# Fitting a minibinder to the ribonuclease P protein

How does a small protein grip a surface where charged and oily side chains lie close together? This site on the ribonuclease P protein component from Gammaproteobacteria mixes arginine and lysine, which are costly to strip of water, with phenylalanine and valine, which favor burial.

Target sequence: MTGAVATYPPAYRLRTAACFQRVFRHCDFKVSDRYITVLAKYNTLDHPRLGTVVSIKNAGNAVKRNRIKRLIRESFRFHRSEMGNVDLVVLVRAGISACNNPKIFRALEAHWRKIAAHA

Starting binder, 94 residues: GVIDNFSDKYKKLIKKHGITEAEFADPDNLNPKTAKKLKKLLIEIGKVSKAKSKLFNELLKDAIYLNDNPDDDEDKDEVYGLIMMIIYMAEQAQ

Folding the sequences together gives this model.
């Protein structure tokens, strides 16, 4: 299954309570800037997985939340072959909705590169 | 499982609402019956938690809303992410 199919495939999604619990309780490292924090936990798969926690308040509204989630998923899809075997949770902070798309993509790309350096 | 890793207070709350490990294990099992249990759990967490931050309260509202109104499968996954973050924050406050 490829990114060309239109959706973020389940194999690359962080999907279960256990997976999120592992990351929140026992993360191996994190990468942060003003607007975006990524928690990372090594996994035993052959690929990374992504979960998001994008509060409506931090995003501004439900429409902006969906935009931010889409940008995060798209950035992850472009870079996932570089990141190694990590489970990732992306958290956003207040004010991110005022950032334009290129700024969010650059921040995510910088975060992914730091995560890849731990691989 | 995952339920056993919570503090005794929240482990008891989850079991009180009849939420099983299987219901936490797979968001593809998120059906109206499970969603009803999760909503009751979230409401009770808000009542019993010592967490008092604006962020905690907003995340609770988001979790309840998304649990009632998921737009897609990614939203269903995020319900579990929100629940885990909420319980983690509640445990840190106790």
């Amino acid at each position: 299954m490829t990114g060309a199919v239109a959706t973020y495939p389940p194999a690359y999604r962080l999907r279960t309570a256990a997976c999120f619990q592992r990351v929140f309780r026992h993360c191996d490292f994190k990468v942060s800037d003003r607007y975006i924090t990524v928690l990372a936990k090594y996994n035993t798969l052959d690929h990374p997985r992504l979960g998001t926690v994008v509060s409506i308040k931090n995003a501004g509204n439900a429409v902006k939340r969906n935009r931010i989630k889409r940008l995060i998923r798209e950035s992850f899809r472009f870079h996932r072959s570089e990141m190694g075997n990590v489970d990732l949770v992306v958290l956003v902070r207040a004010g991110i909705s005022a950032c334009n798309n290129p700024k969010i993509f650059r921040a995510l790309e910088a975060h992914w590169r730091k995560i890849a350096a731990h691989a | 499982g995952v339920i056993d890793n919570f503090s005794d207070k929240y482990k008891k709350l989850i079991k009180k609402h009849g939420i099983t490990e299987a219901e936490f294990a797979d968001p593809d099992n998120l059906n109206p019956k499970t969603a009803k249990k999760l909503k009751k759990l979230l409401i009770e967490i808000g009542k019993v938690s010592k967490a008092k931050s604006k962020l905690f309260n907003e995340l609770l509202k988001d979790a309840i809303y998304l649990n009632d109104n998921p737009d897609d499968d990614e939203d269903k996954d995020e319900v579990y992410g929100l629940i885990m973050m909420i319980i983690y924050m509640a445990e840190q406050a106790q």

Every structure and binding effect described here is computed, not measured. Each mutant is made from, and compared with, the best design so far, called the parent.

## 1. p.Met85Leu

Is p.Met85Leu likely to hurt the interaction? No, it is predicted to help greatly, and this mutant becomes the parent.

In binder helix 5, Met85 touches target Phe24 and Leu91, whereas leucine keeps only Phe24. The backbone of binder Asn5 gains a hydrogen bond to target Arg25. Leucine, being less flexible, may cost less to immobilize.

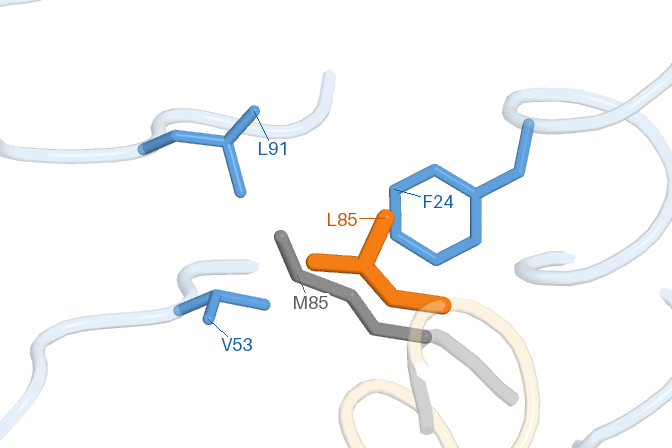
The p.Met85Leu replacement, with the old side chain gray, the new one orange, and target Phe24, Val53 and Leu91 blue. Throughout, dashed lines are the polar contacts of just the one model drawn; a bond that most other predictions lack is treated as absent in the text.

## 2. p.Pro27Ile/p.Glu78Asp

Should p.Pro27Ile/p.Glu78Asp be considered a downgrade? No, it is computed to be a lateral move, and the parent stays.

In a binder loop, Ile27 loses proline's contact with target Thr16 but forms a backbone hydrogen bond with Arg15. In helix 5, the shorter Asp78 keeps the salt bridge to target Arg65, loses that to Lys69, and adds hydrogen bonds to Thr52 and the Val53 backbone. Gains and losses may cancel.

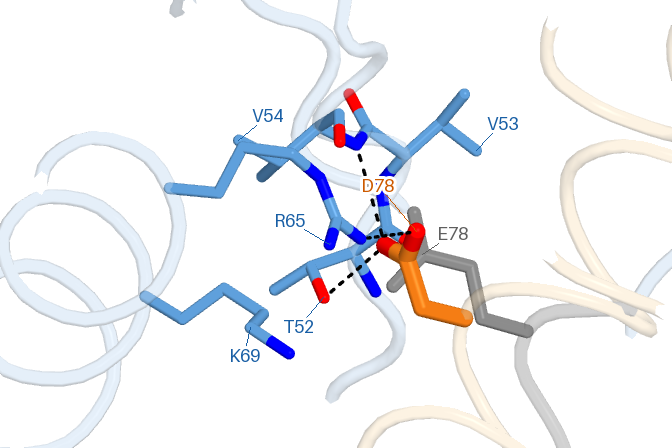
The p.Glu78Asp replacement with target Thr52, Val53, Val54, Arg65 and Lys69.

## 3. p.Asp77Leu/p.Met84Ser

Does p.Asp77Leu/p.Met84Ser reduce the binder's hold? Yes, the predicted hold is much weaker.

Both positions lie in helix 5. Leu77 still touches target Arg15 but forfeits aspartate's salt bridges to Arg13 and Arg15. Ser84 keeps methionine's neighbors and hydrogen-bonds to the target's Ala17 backbone, yet offers Phe20 and Phe24 less nonpolar surface. Either replacement could be responsible.

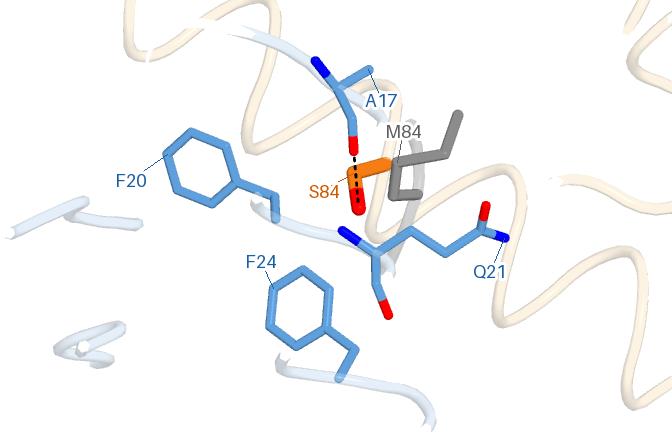
The p.Met84Ser replacement with target Ala17, Phe20, Gln21 and Phe24.

## 4. p.Glu58Gln/p.Leu85Val

Assume p.Glu58Gln/p.Leu85Val is introduced. Is binding predicted to drop? Yes, it is.

In helix 4, Gln58 still lies against target Lys57 but lacks glutamate's complementary charge. Val85 still meets target Phe24, with a shorter reach, while binder Tyr88 loses contact with that ring. Weaker attraction and looser packing are both plausible causes.

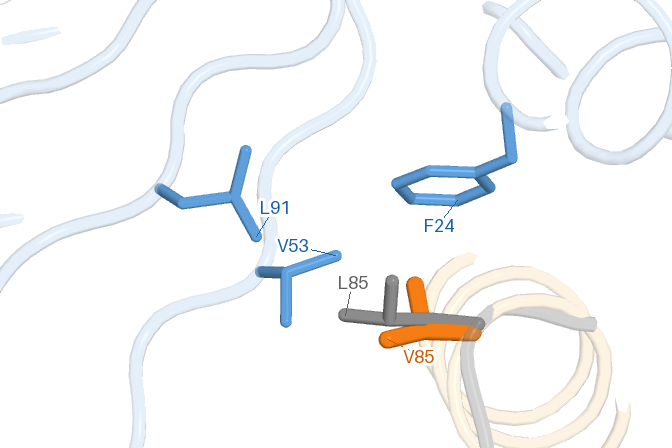
The p.Leu85Val replacement with target Phe24, Val53 and Leu91.

## 5. p.Asp75Trp/p.Met84Tyr

Does p.Asp75Trp/p.Met84Tyr improve complementarity? No, modelled binding worsens sharply.

In the parent's helix 5, Asp75 pairs with target Arg65 and Lys69, and Met84 nestles among target Ala17, Phe20, Gln21 and Phe24. The mutant cannot be placed reliably on the target, so lost charge and crowding by the new rings remain conjectures.

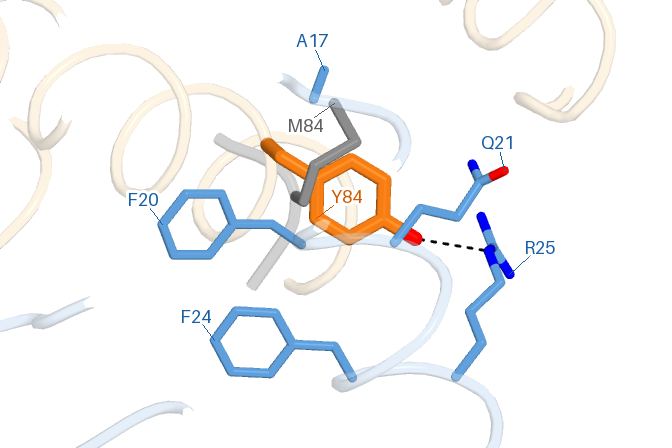
The p.Met84Tyr replacement with target Ala17, Phe20, Gln21, Phe24 and Arg25.

## 6. p.Asp62Glu/p.Met84Trp

Is p.Asp62Glu/p.Met84Trp likely to harm the interaction? Yes, severe harm is predicted.

The parent's Asp62, in helix 4, hydrogen-bonds to target Ser55 and the Ile56 backbone. Again no trustworthy complex emerges to show the new contacts. This mutant and the previous one both put a bulky ring at binder position 84, suggesting limited room, though neither isolates that change.

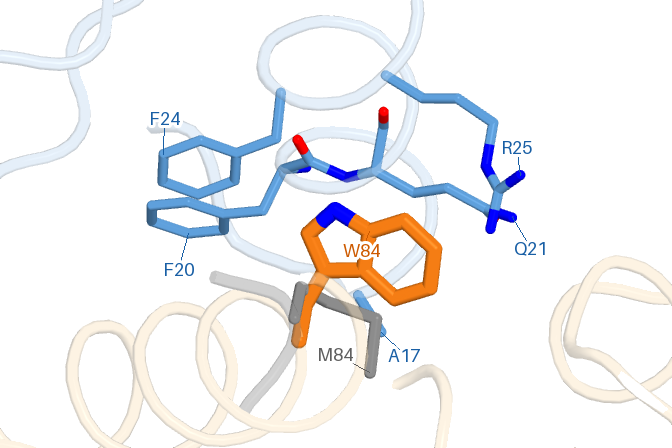
The p.Met84Trp replacement with target Ala17, Phe20, Gln21, Phe24 and Arg25.

## 7. p.Asp77Glu

Is p.Asp77Glu a downgrade from the parent? No, it is a large predicted upgrade and is carried forward.

Glu77 keeps the salt bridges to target Arg13 and Arg15 and now rests against Arg13 as well as Arg15. Elsewhere, binder Phe24 gains contact and a backbone hydrogen bond with target Ala17, while binder Asp28 loses its bridge to Arg15. The extra methylene probably lets the acid meet the arginines more comfortably.

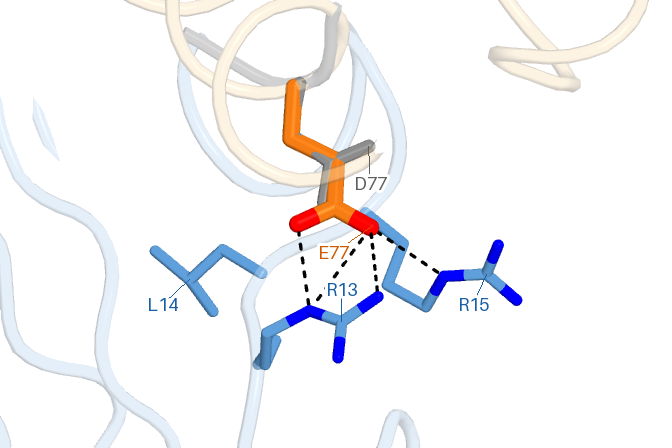
The p.Asp77Glu replacement with target Arg13, Leu14 and Arg15.

## 8. p.Phe6Ile

Does p.Phe6Ile loosen the binder's hold? No, the computed hold is about the same, and the parent stays.

Either side chain at this loop position only grazes target Gln21. The backbone hydrogen bond to target Ala17 passes from binder Phe24 to Ala25, among other shifts. Position 6 seems too peripheral for this exchange to matter.

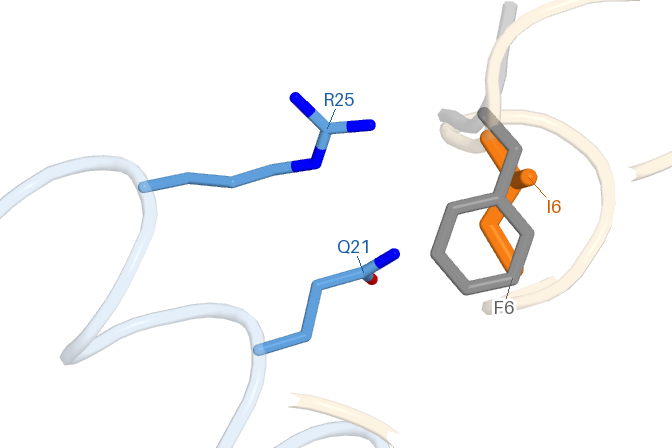
The p.Phe6Ile replacement with target Gln21 and Arg25.

## 9. p.Asp62Gln

Suppose p.Asp62Gln is introduced. Does binding drop? No, it is predicted to stay level, so the parent is retained.

Aspartate hydrogen-bonds to target Ser55 in this parent. Glutamine still touches that serine but bonds to the Ile56 backbone instead. One polar contact replaces another, suggesting that negative charge is dispensable here.

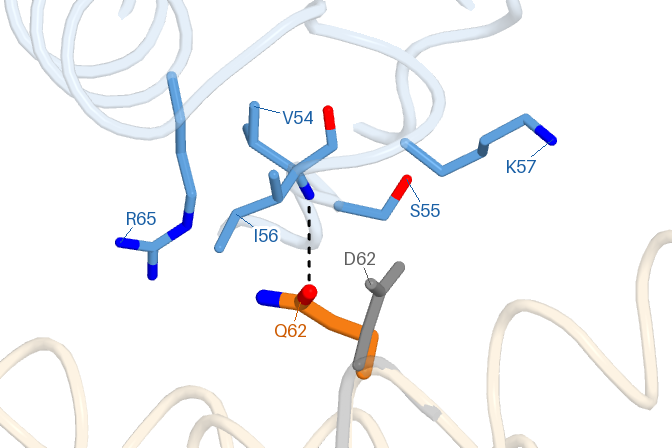
The p.Asp62Gln replacement with target Val54, Ser55, Ile56, Lys57 and Arg65.

## 10. p.Leu85Met

Does p.Leu85Met improve the fit at the interface? No, predicted binding worsens.

Methionine keeps target Phe24 and reaches Leu91 again, but binder Tyr80 loses contact with target Phe20. The result agrees with mutant 1: leucine's shape apparently suits this patch, and touching another residue need not mean fitting better.

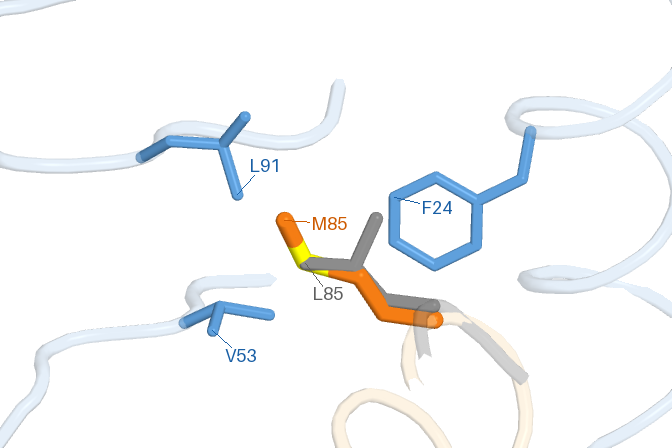
The p.Leu85Met replacement with target Phe24, Val53 and Leu91.

## 11. p.Leu55Tyr/p.Asp62Gln

Is p.Leu55Tyr/p.Asp62Gln likely to hurt the interaction? No, it is expected to help, and both replacements enter the parent.

In helix 4, Leu55 only brushes target Asn58, whereas tyrosine lies against Arg93, a good partner for an aromatic ring. Binder residue 62 leaves target Ser55 to hydrogen-bond with the Ala59 backbone, and binder Tyr65 moves from target Ile56 to Ala59 and Gly60. Since p.Asp62Gln alone is neutral, tyrosine probably supplies the gain, by itself or together with glutamine.

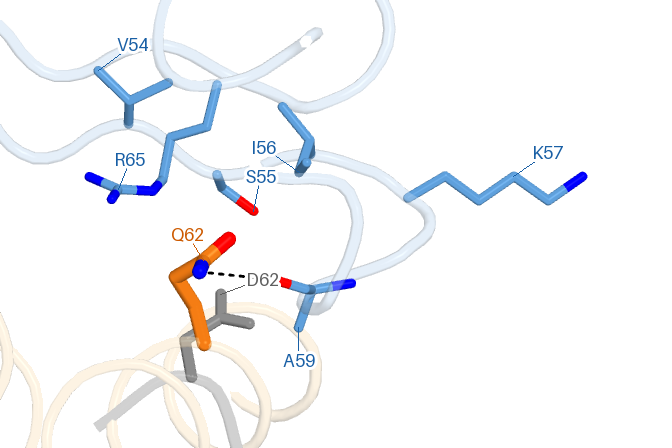
The p.Asp62Gln replacement with target Ser55, Ile56, Lys57 and Ala59.

## 12. p.Gly81Trp

Should p.Gly81Trp count as a downgrade? Yes, the prediction is a steep one.

Gly81, in helix 5, makes only glancing contact with target Phe20, Phe24 and Val53. With tryptophan, no dependable bound arrangement is found. Glycine probably lets the helix approach so closely that there is no space for an indole ring.

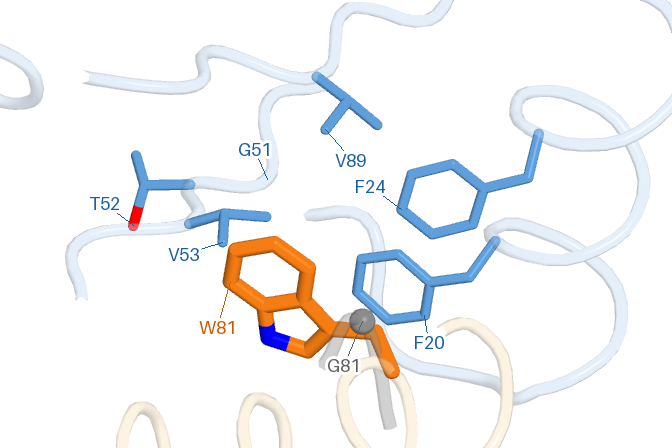
The p.Gly81Trp replacement with target Phe20, Phe24, Thr52 and Val53.

## 13. p.Tyr55His

Does p.Tyr55His reduce the hold on the target? Yes, the modelled hold is reduced.

Histidine loses tyrosine's contact with target Arg93 and finds no lasting partner. Binder Gln62 and Tyr65 slip from target Ala59 back to Ser55 and Ile56, respectively. The larger tyrosine ring may be what steadies helix 4 in the parent's arrangement.

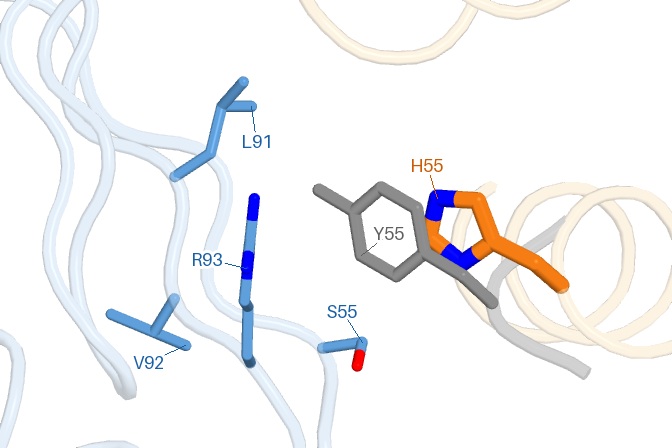
The p.Tyr55His replacement with target Ser55, Leu91, Val92 and Arg93.

## 14. p.Asp75Ala

Assume p.Asp75Ala is introduced. Is binding predicted to drop? Yes, by a wide margin.

Alanine gives up the salt bridges to target Arg65 and Lys69 and makes no stable contact in return. Binder Tyr55 also leaves target Arg93, and binder Lys54 approaches the like-charged target Lys57. Unlike mutant 5, this one isolates position 75, and it suggests that the carboxylate is an anchor.

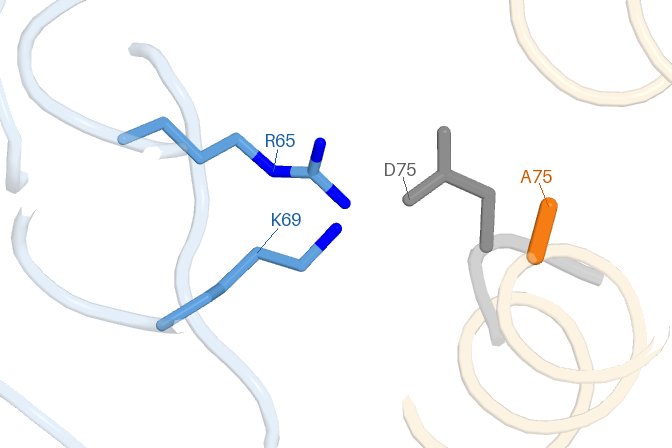
The p.Asp75Ala replacement with target Arg65 and Lys69.

## 15. p.Phe24Ser

Does p.Phe24Ser in the binder improve complementarity? No, computed binding becomes far worse.

This helix 2 residue keeps its backbone hydrogen bond to target Ala17 but no longer packs against it. Farther away, binder Tyr55 and Gln62 lose target Arg93 and Ala59. The ring may both cover Ala17 and support the binder's fold, which a small polar side chain would do poorly.

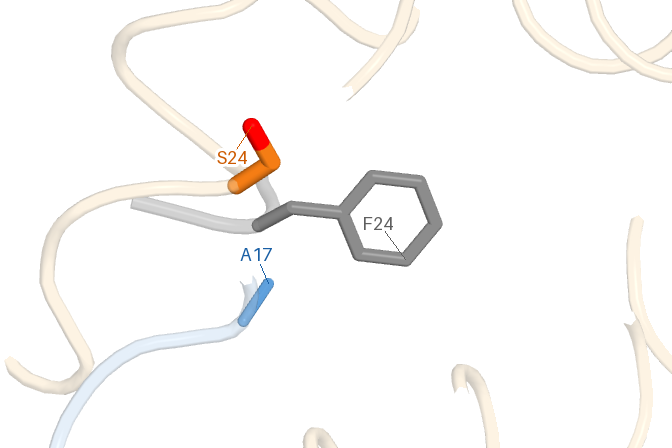
The binder's p.Phe24Ser replacement with target Ala17.

## 16. p.Asp73Gln

Is p.Asp73Gln likely to hurt the interaction? No, little change is predicted, and the parent stays.

Asp73, in helix 5, merely skims target Arg13 and Arg15, and glutamine has no persistent partner. Neighboring binder Glu74 trades packing against target Tyr8 and Arg13 for Asn66. An acid that is only near arginines seems to matter much less than one paired with them.

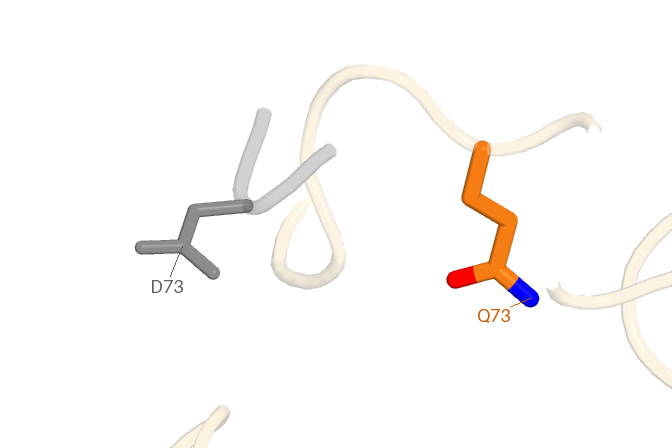
The p.Asp73Gln replacement, with the old binder laid onto the new pose and no target residue close enough to draw.

## 17. p.Gly81Asn

Should p.Gly81Asn be considered a downgrade? Yes, it is a large predicted downgrade.

Where glycine hardly meets the target, asparagine presses against Phe20 and hydrogen-bonds to the Thr52 backbone. However, binder Phe24 loses its packing and hydrogen bond with target Ala17. As with tryptophan, added bulk probably disturbs the seating of helix 5, and burying an amide may add to the cost.

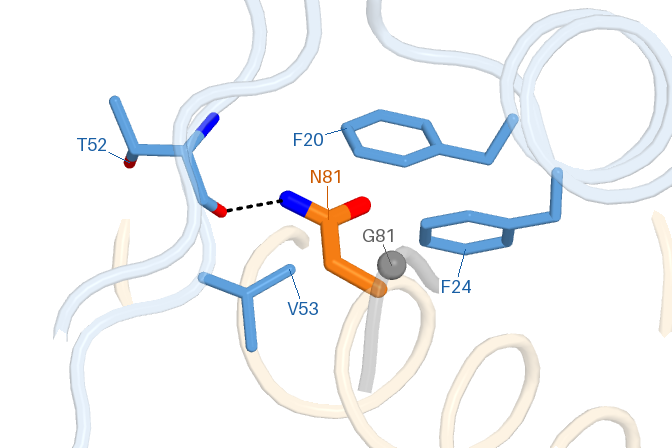
The p.Gly81Asn replacement with target Phe20, Phe24, Thr52 and Val53.

## What this target wants from a binder

The best design is mutant 11, which carries p.Leu55Tyr/p.Asp62Gln/p.Asp77Glu/p.Met85Leu. It is predicted to bind far better than the start, and its interface is modelled with confidence.

Final sequence: GVIDNFSDKYKKLIKKHGITEAEFADPDNLNPKTAKKLKKLLIEIGKVSKAKSKYFNELLKQAIYLNDNPDDDEDKEEVYGLIMLIIYMAEQAQ

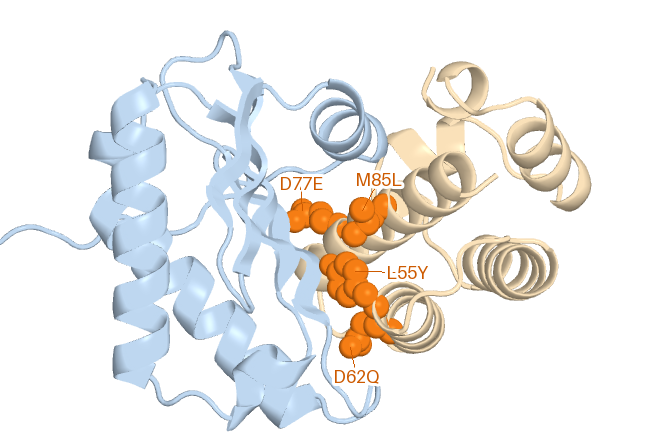
The whole final complex, with the target pale blue, the binder pale orange, and side chains that differ from the start as orange spheres.

The predictions favor an interface carried by binder helix 5, with acids placed to reach specific bases. Asp75 and Glu78 pair with target Arg65 and Lys69, while position 77 meets target Arg13 and Arg15, better as glutamate than as aspartate. Farther along, they favor glycine at 81, methionine at 84 and leucine at 85 against the nonpolar patch around target Phe20 and Phe24, although the evidence for position 84 comes only from double mutants.

Aromatic side chains support this helix, with binder Phe24 against target Ala17 and binder Tyr55 against target Arg93. Binder positions 6, 62 and 73 tolerate the single replacements tried. The predictions argue against removing the paired acids, shrinking the supporting rings, or adding bulk at 81 and probably 84, even when a replacement offers a new hydrogen bond.